The target, a DUF2789 domain-containing protein from Oceanospirillum: MDLSTHNMTNLFNQLGLPSDETSIQQFIRDNAPIPADQPIYEASCFTDVQAAFLAQGLDEDSDWSEVIDTLHSALSEPAK

The starting design, an 84-residue minibinder: SKKVIKILASIVKTFMSLSLEDQVDYVKSLIEALGDDDLAEAVDILDEDEDDPKAKRKKILKALDIVFKKIKAKLAADDDDDDD

This is the structural model for those sequences.
């Protein structure tokens, strides 16, 4: 268990999205694929607030950057 | 543009450092600073009673998104870059 707060569940909580494992997988399935060369915060599935959060997490918090990169990779793969 | 996302990211950084109650006050202060009739919906959302912290956070994020759309529109109209 990650005691910091930098995990996928907590990322989804910060974004205001349902954060249980089933909901996270559904979100990925519903929105994949995004273009692999597109920054995650430019994806159409995120609101402006969510995009700003993702951009801030990549620039200023390396612990969030690993979680965000994992989400980006999952969204860039074909849905299934 | 990059100027817009940097401004929004800075607001998010401040927003995330606050408790739920302080987040409501912060978003209201942004609304007051913008001074725009179009933001009444955001104020109404922030004033709704909500006992569930997760639902309350979702409402606060919805209000913030309304504010961000206005900030983006204002910055697009003023995009002359003389203010740097």
């Amino acid at each position: 268990m990650d005691l910091s707060t930098h995990n996928m569940t907590n990322l989804f909580n910060q974004l205001g999205l349902p954060s249980d494992e089933t909901s996270i997988q559904q979100f990925i399935r519903d929105n994949a694929p995004i273009p692999a060369d597109q920054p995650i915060y430019e994806a159409s599935c995120f609101t402006d607030v969510q995009a700003a959060f993702l951009a801030q997490g990549l620039d200023e918090d390396s612990d969030w950057s690993e979680v965000i990169d994992t989400l980006h990779s999952a969204l860039s793969e074909p849905a299934k | 543009s990059k100027k817009v996302i940097k401004i929004l990211a800075s607001i998010v950084k401040t927003f995330m450092s606050l408790s739920l109650e302080d987040q409501v006050d912060y978003v209201k202060s942004l609304i007051e600073a913008l001074g725009d009739d179009d933001l009444a919906e955001a104020v109404d959302i922030l004033d709704e009673d909500e006992d569930d912290p997760k639902a309350k956070r979702k409402k606060i994020l919805k209000a913030l998104d309304i504010v961000f759309k206005k900030i983006k529109a204002k910055l697009a109209a003023d995009d002359d870059d003389d203010d740097d």

The site centered on a helical stretch of the target, where Val49, Ala51, Ala52, Phe53 and Ala55 formed a nonpolar surface between Asp48 and Gln56. Binder helix 1 lay against it through Ile5, Ala9, Val12 and Met16, while its Lys13 paired with target Glu60. From binder helix 4, Leu64, Asp65, Phe68 and Lys72 gathered around target Asp48 and Val49, and binder Arg57 reached target Gln14. All structures and shifts in binding described here came from computation, not experiment.

## Variant 1: M16S and D65E

Binder Met16 had rested on target Phe53. Binder Asp65 had touched target Val49 and hydrogen-bonded to the backbone of Asp48, close to that residue's negative charge. Predicted binding was improved, and the variant became the working design.

Ser16 only grazed Phe53, while Glu65 formed hydrogen bonds to target Thr47 and the Val49 backbone. The extra methylene probably let the carboxylate reach better partners and eased charge repulsion, though neither substitution was tested alone.

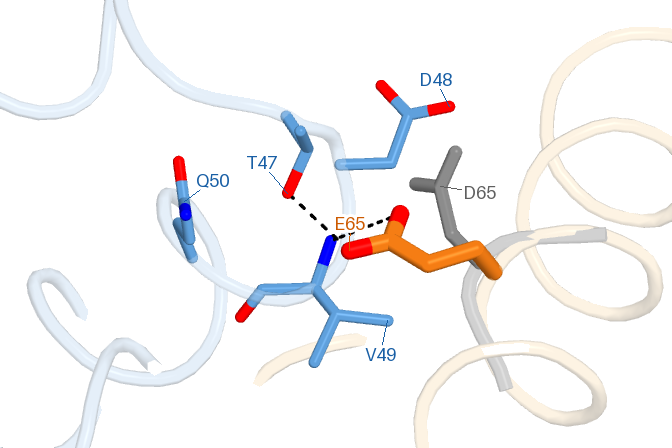
D65E beside target Thr47, Asp48, Val49 and Gln50, with the old side chain gray, the new one orange and target residues blue. The close-ups each come from a single predicted structure, whose polar contacts are dashed; a bond that most other predictions lack is treated as absent in the text.

## Variant 2: L8V

Binder Leu8 had only brushed target Ala52. With valine there, the variant was predicted to bind worse and was set aside. Val8 made similarly faint contact, but binder Ile5 lost its packing against target Ala55. Valine branches next to the backbone and suits helices less well than leucine, which may have disturbed helix 1.

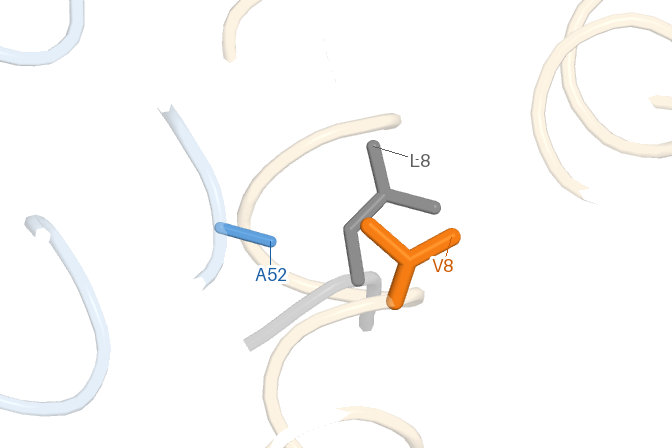
L8V beside target Ala52.

## Variant 3: A9L

The small binder residue Ala9 had sat against target Ala55 and Gln56. Enlarging it to leucine was predicted to be damaging, so alanine stayed.

Leu9 met target Ala52 instead, and binder Phe15 gained target Phe53, but binder Ile5 came away from target Tyr41, Ala51 and Ala55. The added bulk probably levered the start of helix 1 off the surface.

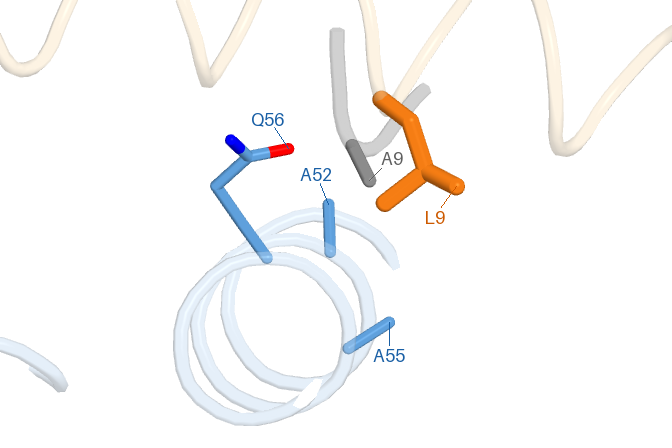
A9L with target Ala52, Ala55 and Gln56.

## Variant 4: L64V and E65F

Binder Leu64 and Glu65 had both touched target Val49, with the glutamate also hydrogen-bonding to its backbone and to target Thr47. Predicted binding was greatly reduced, and the working design stood. No reliable pose emerged. Shortening the leucine and removing the carboxylate could each have mattered, but there were no trustworthy contacts to check.

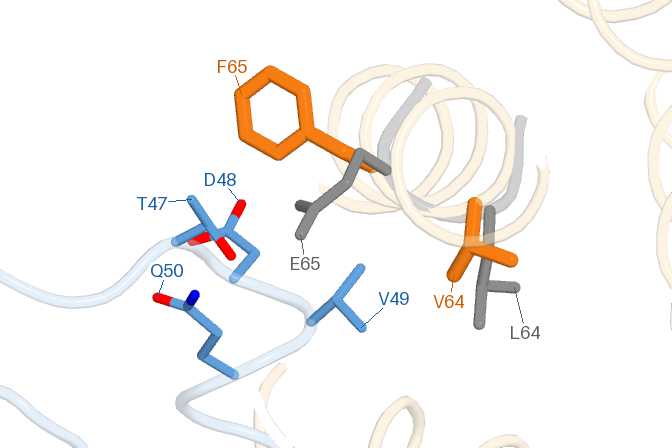
E65F and L64V near target Thr47, Asp48, Val49 and Gln50.

## Variant 5: L8R and E65I

Arginine replaced binder Leu8, at the fringe of target Ala52, and isoleucine replaced binder Glu65, the partner of target Thr47 and Val49. The variant scored far below the working design in predicted binding and was dropped. Its placement was uncertain. An isoleucine side chain cannot form hydrogen bonds, a plausible cost, although the arginine may have contributed.

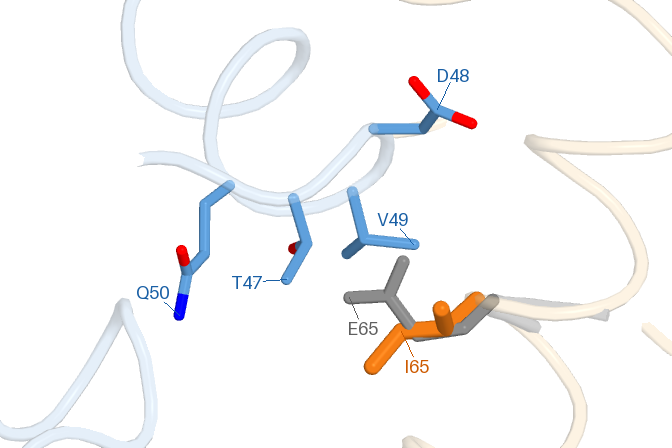
E65I, laid onto the earlier design's pose, near target Thr47, Asp48, Val49 and Gln50.

## Variant 6: L8G

This substitution removed the side chain of binder Leu8, which had scarcely reached target Ala52. Predicted binding was reduced, and leucine was kept.

Binder Ile5 lost target Ala55, and binder Glu65 lost its hydrogen bond to the target Val49 backbone. Glycine, like valine, is a poorer helix former than leucine, suggesting that position 8 mattered by supporting the helix.

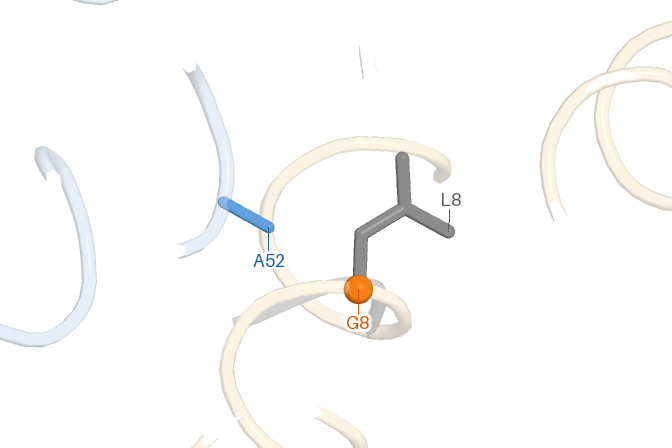
L8G beside target Ala52.

## Variant 7: S16G and E65L

Binder Ser16 had lightly touched target Phe53, and binder Glu65 had hydrogen-bonded to target Thr47 and Val49. Together the substitutions were predicted to be severely damaging, and neither was retained. The complex could not be modeled with confidence. Leucine lacks the polar tip of glutamate, and glycine may also have loosened helix 1.

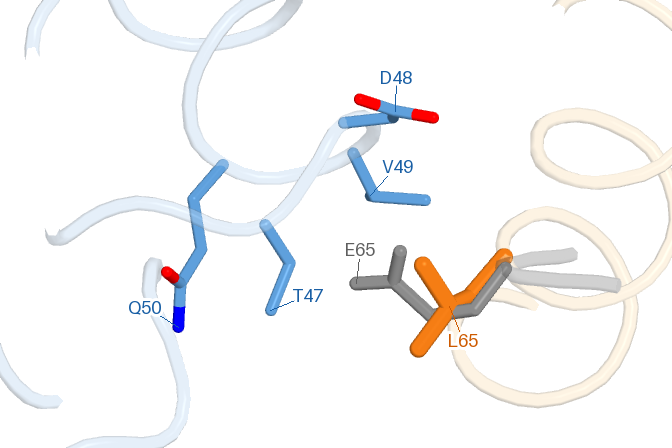
E65L with target Thr47, Asp48, Val49 and Gln50.

## Variant 8: R57L and E65H

Both binder residues had made hydrogen bonds, Arg57 to target Gln14 and Glu65 to target Thr47 and Val49. The variant was predicted to bind far worse, leaving the working design in place. Without a dependable pose the reason stayed uncertain, but helix 4 may have lost polar anchoring in both places at once.

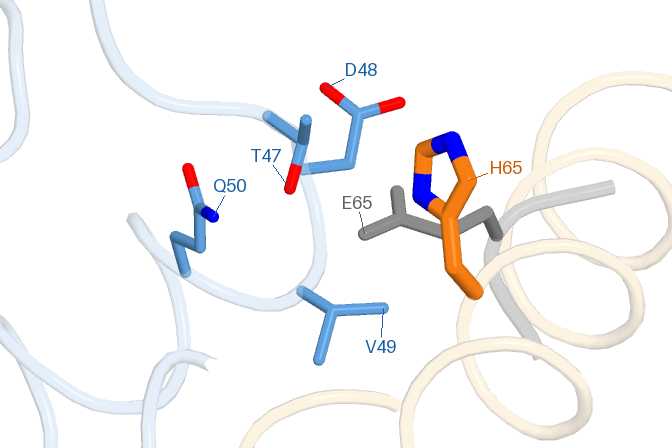
E65H near target Thr47, Asp48, Val49 and Gln50.

## Variant 9: I5L and R57Y

Binder Ile5 had packed against target Tyr41, Ala51 and Ala55, while binder Arg57 had hydrogen-bonded to target Gln14. The pair was predicted to be advantageous and entered the working design.

Leu5 kept Tyr41 and Ala55, and Tyr57 lay against Gln14 while bonding to its backbone. Elsewhere, binder Phe15 and Leu61 closed on target Phe53, and binder Ser16 gained a hydrogen bond to Gln14. Tyrosine offers both a flat packing surface and a hydroxyl, which may have helped seat the helices, but the gain could not be assigned to either substitution.

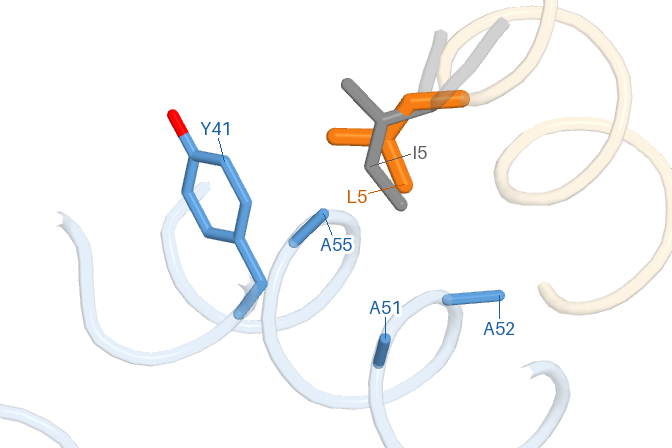
I5L among target Tyr41, Ala51, Ala52 and Ala55.

## Variant 10: A9L and S16F

In the new working design, binder Ala9 had skimmed target Ala52 and Gln56, and binder Ser16 had bonded to target Gln14. Predicted binding was sharply reduced, so both were kept.

Leu9 reached Ala52 and Phe16 reached target Val49 and Phe53, yet binder Leu5 lost target Tyr41 and Ala55, and binder Phe15 lost Phe53. As with A9L alone, added bulk seemed to displace existing packing.

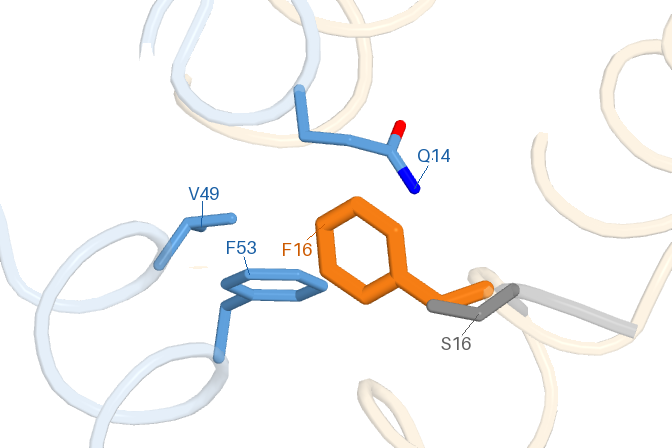
S16F with target Gln14, Val49 and Phe53.

## Variant 11: K58N and L61W

Binder Lys58 had made glancing contact with target Gly16, and binder Leu61 had rested on target Phe53. The variant was predicted to bind much worse and was discarded.

Asn58 remained marginal, while Trp61 left Phe53 for target Gln14, Leu15, Val49 and Gln50. Binder Phe15 also lost Phe53, and hydrogen bonds from binder Ser16 to Gln14 and binder Glu65 to Val49 disappeared. The indole was probably too large for this space.

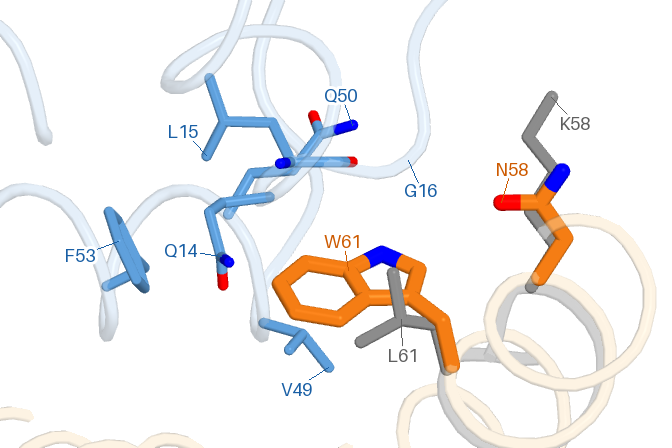
L61W and K58N near target Gln14, Leu15, Gly16, Val49, Gln50 and Phe53.

## Variant 12: L8V and S16E

Binder Leu8 had lain just within reach of target Ala52, and binder Ser16 had hydrogen-bonded to target Gln14. In predicted binding, the variant scored below the working design and was not adopted.

Val8 packed against Ala52, Glu16 kept a bond to Gln14, and binder Glu65 traded its bond to target Thr47 for the backbone of negatively charged Asp48. Valine's poor fit to a helix may explain the result, since L8V had already been unfavorable alone.

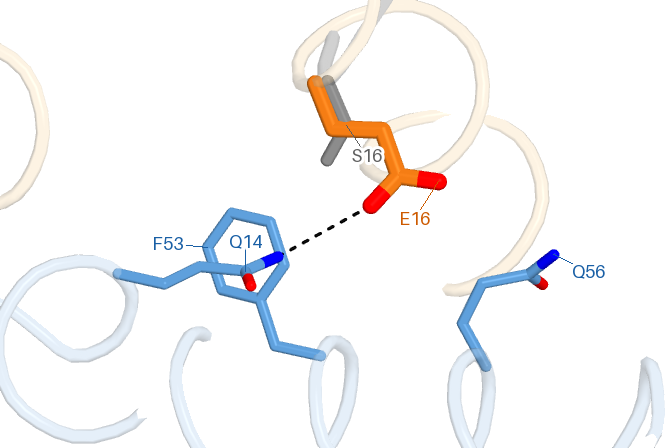
S16E with target Gln14, Phe53 and Gln56.

## Variant 13: L64I and E65F

Binder Leu64, against target Val49, became its isomer isoleucine, and binder Glu65, bonded to target Thr47 and Val49, became phenylalanine. This was predicted to be highly damaging and was not carried forward. No convincing pose was found. The resemblance to variant 4 cast suspicion on Phe65, although both variants also put a beta-branched residue at position 64.

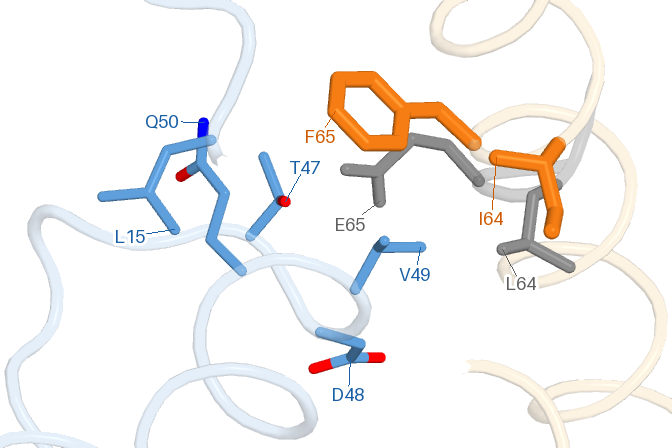
E65F and L64I near target Leu15, Thr47, Asp48, Val49 and Gln50.

## Variant 14: S16L and E65M

Nonpolar side chains replaced binder Ser16, which had bonded to target Gln14, and binder Glu65, which had bonded to target Thr47 and Val49. Predicted binding was greatly reduced, and the working design stood.

Leu16 lay against target Gln14 and Phe53, while Met65 touched only Thr47. Neither preserved the hydrogen bonds, suggesting that nonpolar contact was a poor exchange for them.

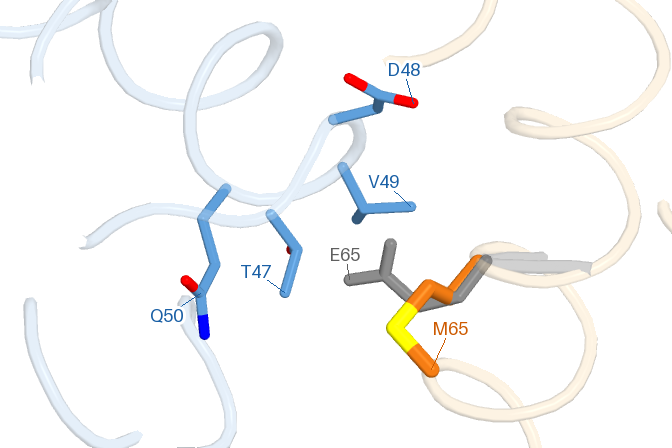
E65M beside target Thr47, Asp48, Val49 and Gln50.

## Variant 15: L64W and F68V

Binder Leu64 and Phe68 had shared target Val49, with Phe68 also covering target Asp48. Enlarging one and shrinking the other was predicted to be very damaging, and neither change was kept.

Both new residues still touched Val49, but Val68 no longer reached Asp48. Binder Phe15 and Leu61 lost target Phe53, and binder Ser16 lost its bond to target Gln14. Redistributing the bulk probably upset the wider fit.

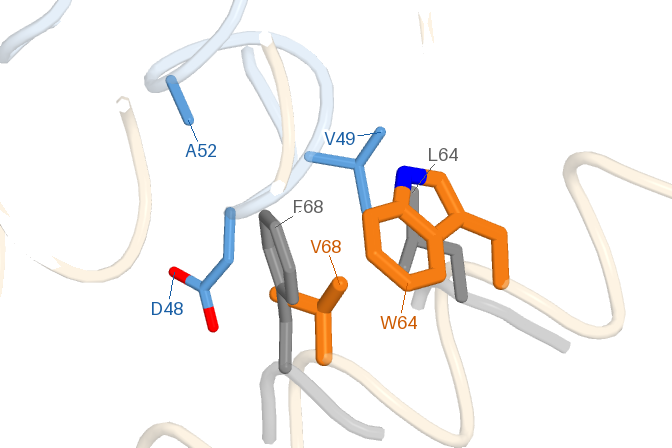
F68V and L64W with target Asp48, Val49 and Ala52.

## Variant 16: A9N and F68K

Binder Ala9 had grazed target Ala52 and Gln56, and binder Phe68 had lain over target Asp48 and Val49. The variant was predicted to bind far worse and was set aside. Its pose was unreliable, so crowding at position 9 and the loss of aromatic cover over Val49 remained only possible explanations.

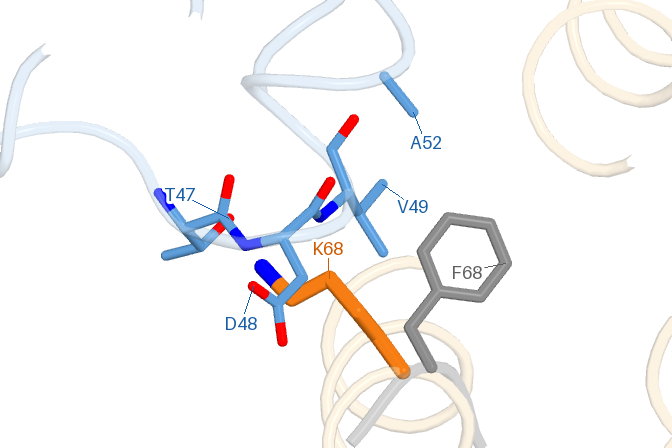
F68K, laid onto the earlier design's pose, near target Thr47, Asp48, Val49 and Ala52.

## Variant 17: D80L

Binder Asp80, toward the acidic end of helix 4, had made no lasting contact with the target. Predicted binding was essentially unchanged with leucine, and the working design kept aspartate. Leu80 also stayed clear of the target. Binder Ser16 lost its hydrogen bond to target Gln14, hinting that this bond contributed little.

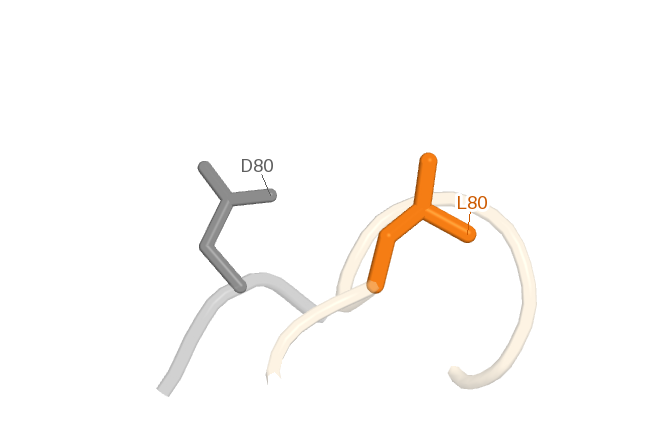
D80L, with the old binder laid onto the new pose and no target residue near enough to draw.

## Variant 18: L5D and F68W

Binder Leu5 had packed against target Tyr41 and Ala55, and binder Phe68 against target Asp48 and Val49. Predicted binding was reduced, so neither substitution was retained.

Asp5 made no stable contact, while Trp68 covered target Val49 and Ala52. Binder Lys58 gained target Gly16, and binder Lys13 lost target Gln56. A short, charged aspartate probably could not replace leucine on that nonpolar patch, but the effect of tryptophan was unresolved.

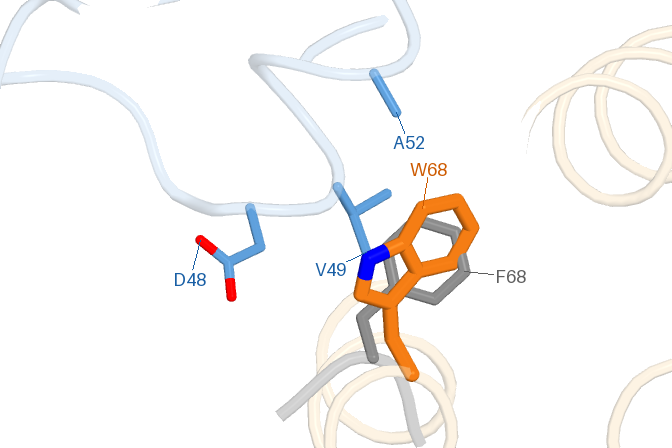
F68W beside target Asp48, Val49 and Ala52.

## Variant 19: L8Q

Glutamine replaced binder Leu8, still in only faint contact with target Ala52. The variant was predicted to bind better and became the working design.

Gln8 merely brushed target Asp48 and Ala52. Binder Glu65 exchanged its bond to target Thr47 for the Asp48 backbone, binder Ser16 lost its bond to target Gln14, and binder Lys72 stopped packing against Asp48 while keeping its salt bridge. These contacts did not clearly explain the gain. Glutamine is both polar and comfortable in helices, which may have suited the interface rim.

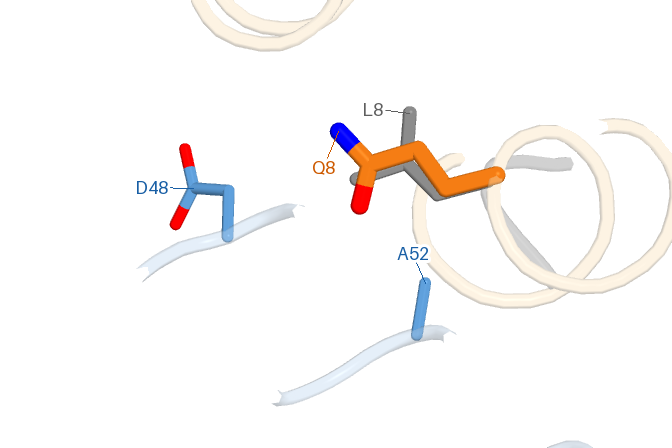
L8Q beside target Asp48 and Ala52.

## The final design

Variant 19 was the best overall. It carried I5L, L8Q, M16S, R57Y and D65E, had a confidently modeled interface, and was predicted to bind far better than the starting design.

Its sequence: SKKVLKIQASIVKTFSSLSLEDQVDYVKSLIEALGDDDLAEAVDILDEDEDDPKAKYKKILKALEIVFKKIKAKLAADDDDDDD

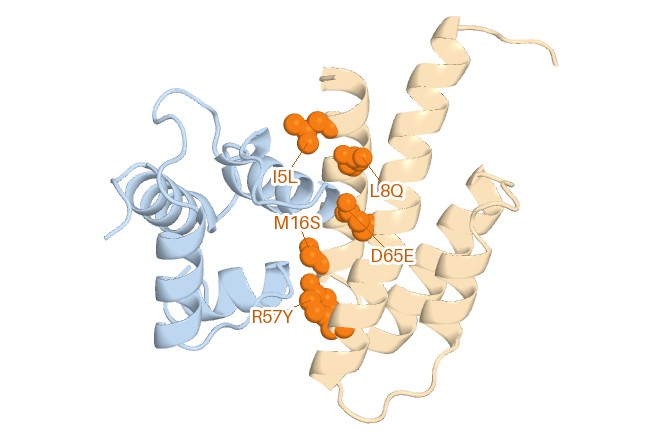
The final complex, with the target pale blue, the binder pale orange and side chains that differ from the start as orange spheres.

## What the predictions favored

The predictions favored a closely fitted nonpolar center, with binder Val12, Phe15 and Leu61 around target Phe53, and binder Leu64 and Phe68 over target Val49. Binder position 5 suited an aliphatic side chain against target Tyr41 and Ala55. Nearby on the binder, position 9 did best as a small alanine, and position 8 as a polar, helix-compatible glutamine.

Around that center, they favored binder Tyr57 against target Gln14 and binder Glu65 hydrogen-bonded to the target's Thr47 to Val49 segment. Every variant that replaced Glu65 was predicted to bind far worse, although each carried another substitution. Binder Lys69 and Lys72 supplied salt bridges to target Asp48 but were never varied.

On the binder, the predictions argued most directly against valine or glycine at position 8 and leucine at 9. With the weaker evidence of paired substitutions, they also discouraged aspartate at 5, large aromatics at 16, 61 or 64, valine or lysine at 68, and giving up the carboxylate at 65.